# Fitting a minibinder to a surface-adhesin protein E-like domain

The surface this binder covers is a stretch of β-strands and neighbouring loops, where aromatic and aliphatic side chains mix with polar ones. It belongs to a surface-adhesin protein E-like domain-containing protein from Limnobaculum.

Target sequence: MKNKLIKLLVFSVALITAGCANDNFDEQELTFLNSDGERDIYLSKVNHTYNDNPVLSYFYYIQHYEEPKEVGGKEIGSSKSIFLFDCSIKNKFSLFPPVLYTTEYATGEPAYSLNLPGQWTIGETDDNLAGTLWKAACTEKYKELNPS

Starting binder, 74 residues: MIELEDYSDQEAEQLMITWIQFLKEVHREQYEEALAIRKRYEEEGGSPTEAFREISAVVWNFFRDLGLPPPSNN

Predicted complex (target, then binder):
Amino acid sequence: MKNKLIKLLVFSVALITAGCANDNFDEQELTFLNSDGERDIYLSKVNHTYNDNPVLSYFYYIQHYEEPKEVGGKEIGSSKSIFLFDCSIKNKFSLFPPVLYTTEYATGEPAYSLNLPGQWTIGETDDNLAGTLWKAACTEKYKELNPS
Amino acid sequence: MIELEDYSDQEAEQLMITWIQFLKEVHREQYEEALAIRKRYEEEGGSPTEAFREISAVVWNFFRDLGLPPPSNN
């Protein structure tokens, strides 16, 4: 049997699942952020440009649930959101409604897809995840937009 | 905070259909609530964008009840 060290290929759809350590994080290139015992939270390692607008940058924000959640008769094992940042304004972000998956790391076909933008928020503080990610995605772009 | 103001009435109508269909599949009580909101706006002459805003809140409450982070919780 050919050992296909199946890395889950990162397309928004239809990935082949390997049974081994999930090197298909390489296709999404995920970084573990945190766990609260009920869920593990991951972030894409690189940020992306939203709708070809260089002022708008995002990470994929992925939750893996230790115990699947029942939604509409399906067992949901993970969710994937766009965590979007507006680099023209400090600490401005939007976390999109999640796409829900029956898989562990938001691979394959979505179970439920409400791929709609969330509402914009400007955080009052920046010593949290949103502030950290805005700085990671936006510091250089913000300097370019505000040279003084 | 900042509301998204880019939806036309036609876009809001399409989005409401999508979100109501989602609720129909996953949570009957919130589905009935969303239908009532849309019906009220149709009867009172309100705009689809106002109706969609209210229905969005119902959908985000559903996600919050599942322990998924809401985008407006700051």

All structures and binding effects here are computed, and none is measured. Each mutant is made from the best design so far and compared with it. Edits always refer to the binder.

## The helices and terminal loops

What happens with p.Ile2Met near the N-terminus, p.Glu25Ile in helix 1 and p.Phe63Gln in helix 3?

Result: The mutant is predicted to bind more weakly. The original residues rest on target Ile122, Tyr112 and the Pro98/Leu114 pair, respectively. A polar glutamine plausibly suits that last, greasy patch poorly, but the mutant has no reliable placement to inspect.

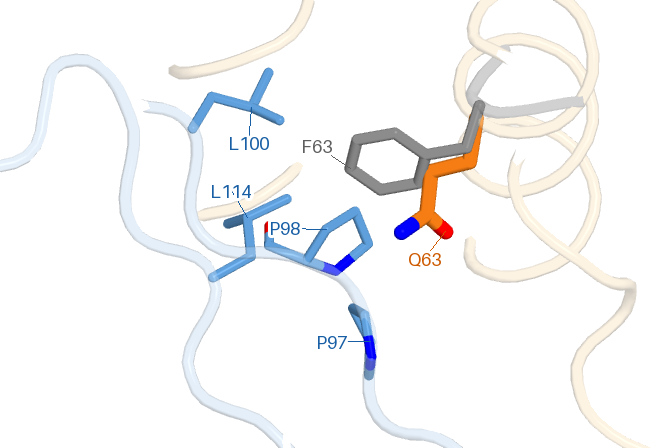
p.Phe63Gln overlaid on the earlier pose, with the old side chain gray, the new one orange and target Pro97, Pro98, Leu100 and Leu114 blue. Only one of the repeated predictions is pictured each time, with dashes for its possible hydrogen bonds; the description keeps to bonds found in a majority of the models.

How do p.Ile2Glu, p.Val26Ala and p.Leu68Glu fare?

Result: Weaker binding is predicted. The replaced side chains meet target Ile122, Val71/Tyr112 and Tyr65, respectively. Charging two and shortening the third probably sacrifices hydrophobic contact, though the new arrangement is uncertain.

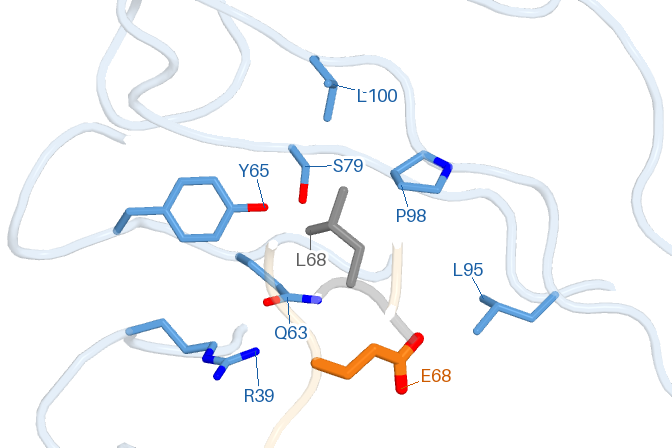
p.Leu68Glu near target Tyr65, Leu95 and Pro98.

What about the loop edits p.Leu4Ile, p.Ser72Pro and p.Asn74Arg?

Result: Predicted binding is about the same. Binder position 4 keeps target Trp120 but loses Gln119. Positions 72 and 74, previously without steady partners, merely graze target Phe93 and Gln119.

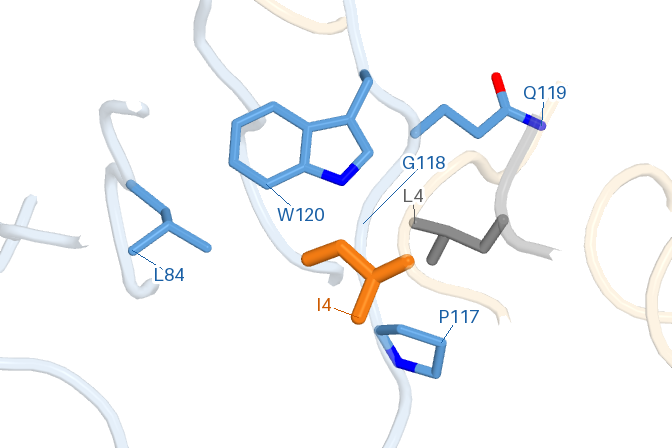
p.Leu4Ile beside target Gln119 and Trp120.

Where do p.Ile2Thr, p.Leu4Ala and p.Pro69Lys lead?

Result: This mutant is expected to bind more weakly, and cannot be placed with confidence. The first two edits trim side chains lying against target Gln119, Trp120 and Ile122. The third puts a flexible, charged residue where proline meets target Leu95.

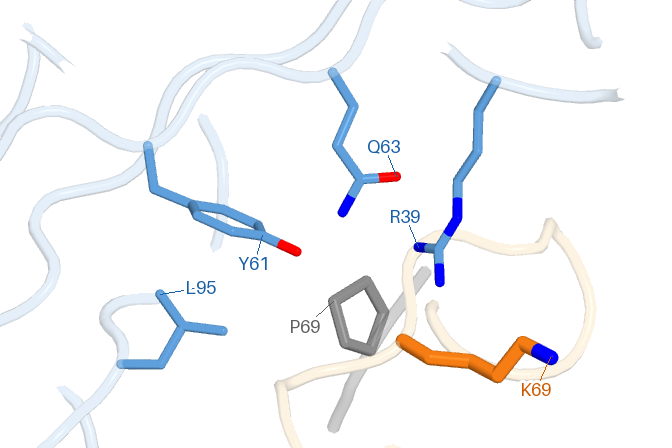
p.Pro69Lys near target Tyr61, Gln63 and Leu95.

What follows from p.Phe22Ala in helix 1, with p.Phe62Tyr and p.Phe63Ala in helix 3?

Result: The prediction is weaker binding, with no dependable pose. Binder Phe22 and Phe63 flank target Leu114, so removing both rings probably uncovers it. Binder Phe62 only brushes target Val71 beforehand.

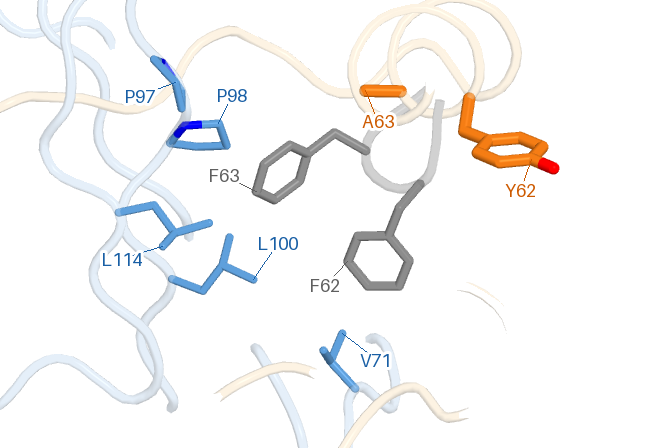
p.Phe63Ala and p.Phe62Tyr overlaid on the earlier pose, near target Val71, Pro98 and Leu114.

## The loop after helix 3 and its neighbours

How does the binder respond to p.Ile2Phe, p.Leu4Val and p.Leu68Phe?

Result: It is predicted to bind more tightly, and all three edits carry forward. Binder Leu68 meets target Tyr65, whereas Phe68 spreads across target Tyr61, Gln63, Ser81, Leu95 and Pro98. Binder Phe2 only skims target Thr121, and Val4 retains target Gln119. The broad ring at 68 is the likeliest contributor, though it is not tested alone.

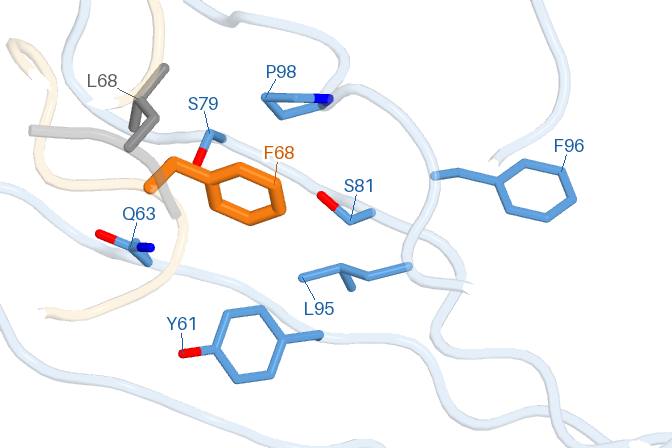
p.Leu68Phe among target Tyr61, Gln63, Ser81, Leu95 and Pro98.

What do p.Glu5Val, p.Phe22Ala and p.Pro70Met do?

Result: The mutant is modelled to bind more weakly. Binder Glu5 has no steady partner, but Phe22 covers target Leu114 and Pro70 lies against target Tyr61. Losing either ring might matter, and the pose is too uncertain to say which.

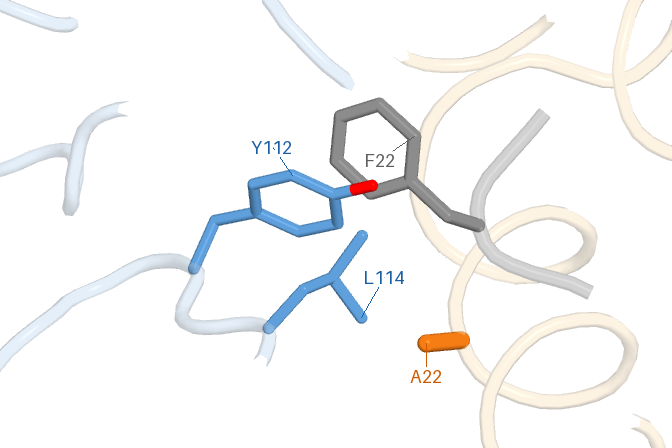
p.Phe22Ala beside target Tyr112 and Leu114.

And p.Glu3Tyr with p.Phe22Gln and p.Leu66Phe?

Result: Predicted binding hardly changes. Binder Tyr3 reaches target Ile122, while Gln22 trades contact with target Leu114 for a hydrogen bond to the backbone of Asn115. At the end of helix 3, Phe66 keeps Leu66's partners, target Lys69 and Leu100, and adds Val71 and Ile76. Gains and losses may cancel; more contact does not guarantee a better prediction.

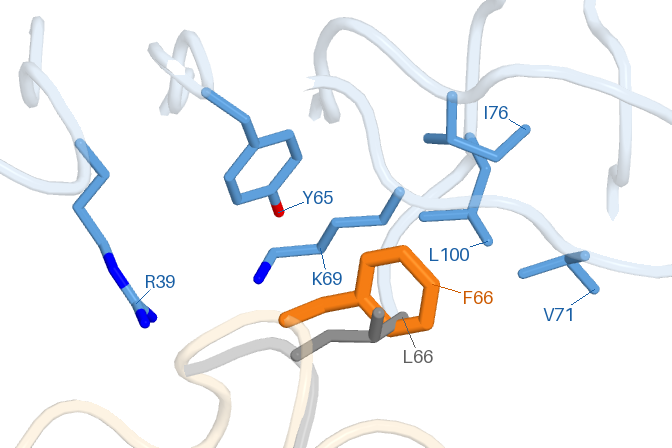
p.Leu66Phe among target Tyr65, Lys69, Val71, Ile76 and Leu100.

## Helices 1 and 3

What comes of p.Trp19Ala in helix 1 and p.Trp60Arg in helix 3?

Result: The mutant is predicted to bind much more tightly, and both edits are kept. Binder Trp19 lies on target Leu114 and Leu116, which Ala19 scarcely reaches. Trp60 meets target Pro97, while Arg60 has no steady partner. The binder resettles, bringing its Phe22 against target Ser113 and forming a backbone hydrogen bond between its Val26 and target Gly72. Perhaps one or both bulky indoles obstruct a better fit; the lost contacts cannot explain the gain.

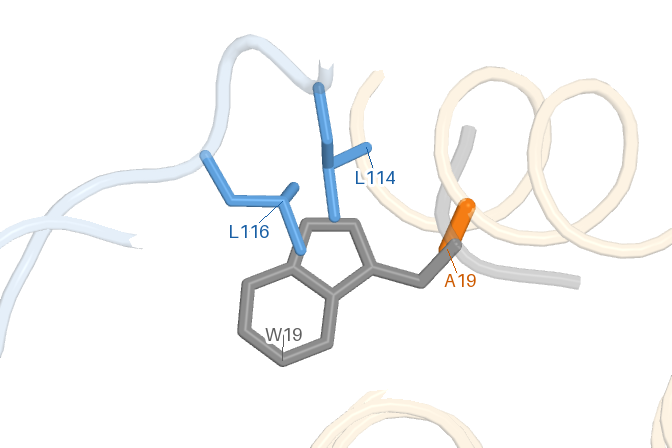
p.Trp19Ala beside target Leu114 and Leu116.

How do p.Phe22Arg and p.Phe63Ile compare?

Result: Binding is expected to be weaker. Binder Arg22 keeps target Leu114 but loses Ser113, and Ile63 keeps target Pro97 and Pro98 but loses Leu114. As the binder moves, its Leu15 also leaves target Leu116. Flat rings may cover this patch better than a charged or branched side chain.

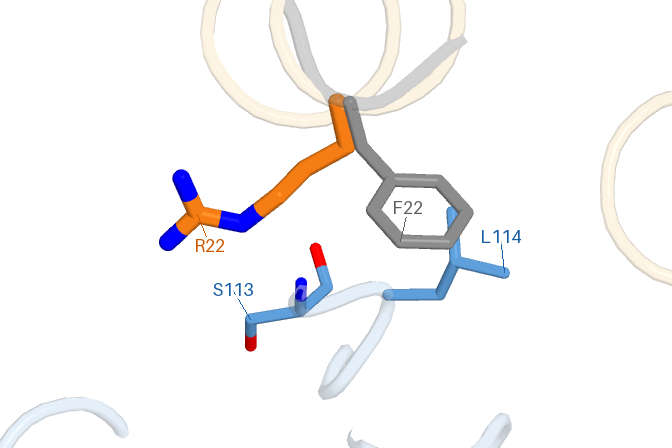
p.Phe22Arg beside target Ser113 and Leu114, with the old binder overlaid on the new pose.

## The two ends of the chain

What is the effect of p.Met1Asn, p.Phe2His and p.Asp65Glu?

Result: The predicted strength stays about level. Binder position 1 gives up faint contacts, position 2 still only grazes the area around target Trp120, and position 65 has no steady partner either way. Little seems to be at stake in this pose.

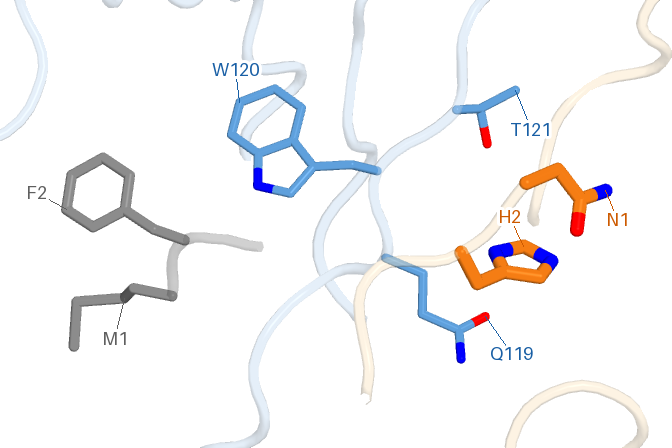
p.Phe2His and p.Met1Asn near target Gln119, Trp120 and Thr121, with the old binder overlaid on the new pose.

What if p.Met1Asn comes with p.Leu66Tyr and p.Pro70Val?

Result: Tighter binding is predicted, making this the best design so far. Binder Asn1 just brushes target Ile122. Position 66 moves from target Lys69 and Leu100 onto Val71, and its backbone hydrogen bond switches from target Tyr65 to Lys69. Val70 loses proline's contact with target Tyr61 and only skims Leu95. In the altered pose, binder Phe68 relocates to target Tyr65, Lys69 and Val71, so the gain may come from reseating the whole loop.

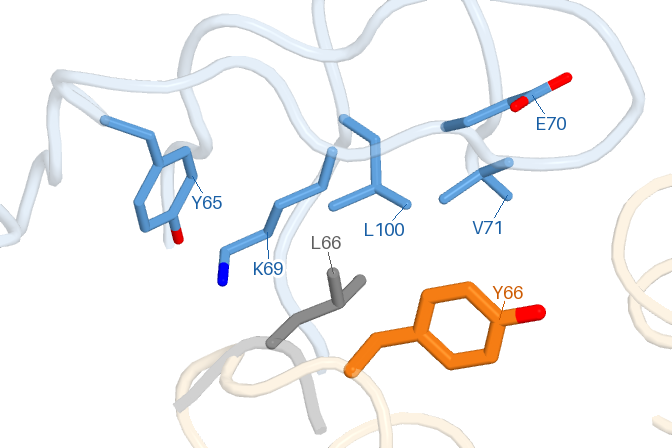
p.Leu66Tyr near target Tyr65, Lys69 and Val71.

How do the aromatic edits p.Phe2Tyr, p.Glu25Trp and p.Phe68Tyr turn out?

Result: This mutant is predicted to bind far more weakly. Binder position 2 keeps target Trp120 but loses Lys92 and Ile122, while position 25 stays on target Tyr112. Tyr68 leaves the site lined by target Val71, Ile76 and Leu100 for the one around Tyr61 and Leu95, hydrogen-bonding to Ser79. Its hydroxyl may favor that other loop arrangement, and the new bond does not rescue the combination.

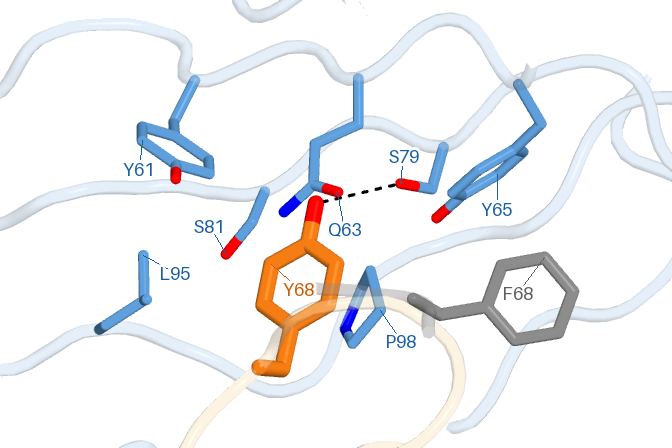
p.Phe68Tyr among target Tyr61, Ser79 and Leu95, with the old binder overlaid on the new pose.

What about p.Arg53Leu in helix 3, with p.Pro69Leu and p.Val70Pro?

Result: The computed binding is weaker. Binder position 53 has no steady contact before or after. Pro69 sits against target Tyr61, Gln63 and Pro98, whereas Leu69 offers just a backbone hydrogen bond to target Arg39. Pro70 takes up target Tyr61, but binder Ser72 loses its hydrogen bonds to target Leu95. Moving the proline appears to pull the loop out of register.

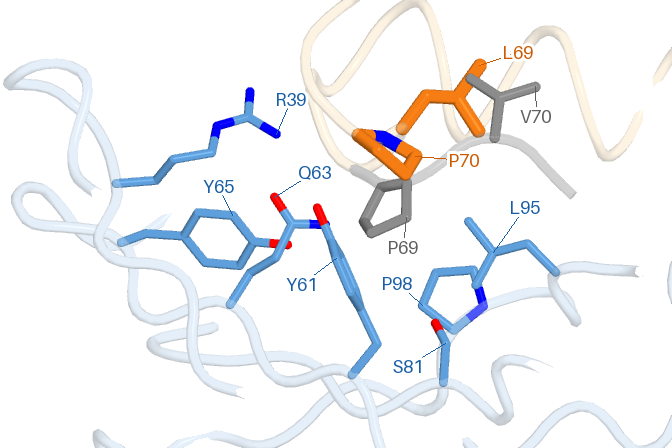
p.Pro69Leu and p.Val70Pro near target Arg39, Tyr61, Gln63 and Leu95.

## Helix 1 and the C-terminal loop

What happens with p.Tyr7Leu, p.Val26Ala and p.Pro69Ala?

Result: Much weaker binding is predicted. Binder position 7 loses a faint contact with target Gln119, and Ala26 loses target Tyr112 and hardly reaches Val71. Ala69 behaves like Leu69, bonding through its backbone to target Arg39 while binder Ser72 lets go of target Leu95. The repetition suggests that proline's rigid ring holds this loop in place.

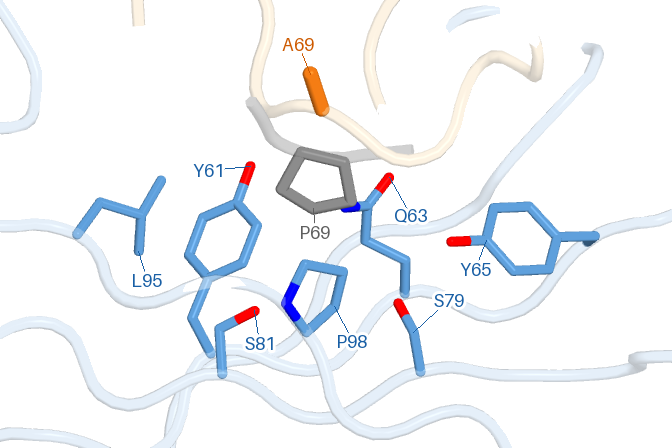
p.Pro69Ala near target Tyr61, Gln63 and Pro98.

How does the design take p.Leu15Ile, p.Phe22Val and p.Ser72Gln?

Result: It is expected to bind far more weakly. Binder position 15 loosens its contact with target Leu116, although Val22 still meets target Leu114 and adds Tyr112. Ser72 nestles against target Ser94 and Gln119 and hydrogen-bonds to the Leu95 backbone; Gln72 only grazes target Thr121. A small polar residue seems to suit this close approach, which is absent when p.Ser72Pro is tolerated earlier.

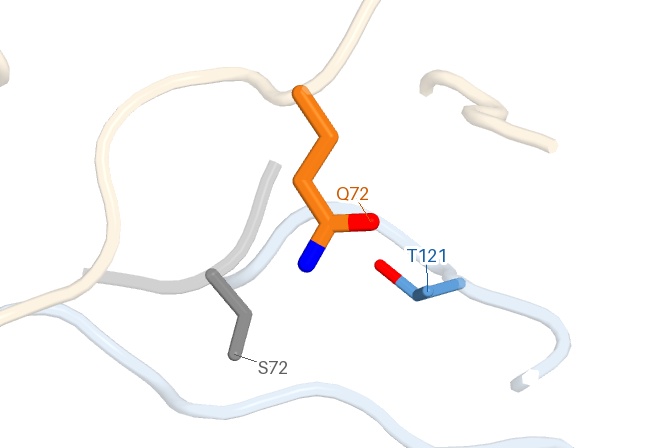
p.Ser72Gln near target Thr121, with the old binder overlaid on the new pose.

What do p.Gly67Trp, p.Phe68Trp and p.Pro69Trp bring?

Result: The mutant is predicted to bind more weakly. Binder Trp67 keeps glycine's backbone bond to target Arg39 and takes over part of Phe68's site. Trp68 moves to target Leu95 through Pro98, and Trp69 to target Asp36, Arg39 and Ile41. Meanwhile binder Leu15 leaves target Leu116 and binder Pro71 leaves target Pro97. The indoles find surface, apparently at the expense of the existing fit.

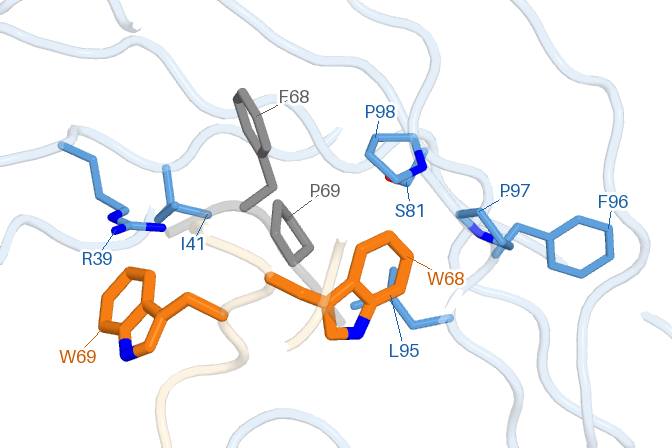
p.Pro69Trp and p.Phe68Trp near target Arg39, Ile41, Leu95 and Pro98.

## The interface as a whole

The overall best design carries p.Met1Asn, p.Ile2Phe, p.Leu4Val, p.Trp19Ala, p.Trp60Arg, p.Leu66Tyr, p.Leu68Phe and p.Pro70Val. It is predicted to bind much more tightly than the start, with a confidently modelled interface.

Final sequence: NFEVEDYSDQEAEQLMITAIQFLKEVHREQYEEALAIRKRYEEEGGSPTEAFREISAVVRNFFRDYGFPVPSNN

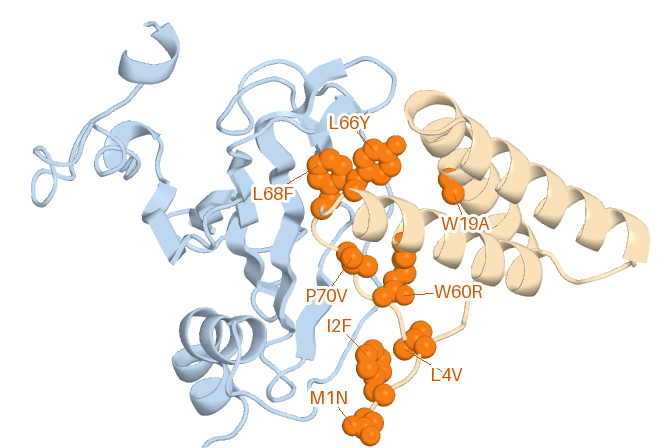
The final complex, with the target pale blue, the binder pale orange and side chains that differ from the start as orange spheres.

Because edits come in groups, single-position preferences remain inferences. On the helices, the predictions favor hydrophobic cover: binder Leu15 on target Leu116, Val26 on target Val71 and Tyr112, and Phe22 and Phe63 around target Leu114. Phe63 also meets target Pro97 and Pro98, while position 22 accepts glutamine in one combination. At the N-terminus, binder Phe2 lies against target Lys92, Trp120 and Ile122.

From the end of helix 3 onward, they favor binder Tyr66 on target Val71, Phe68 among target Tyr65, Val71, Ile76 and Leu100, a rigid Pro69 against target Tyr61 and Pro98, and a small Ser72 bonded to the backbone of target Leu95. They argue against keeping the tryptophan pair at binder positions 19 and 60, shrinking Val26 or Phe63, replacing Pro69, putting a charge or hydroxyl at 68, and crowding the loop with bulky rings.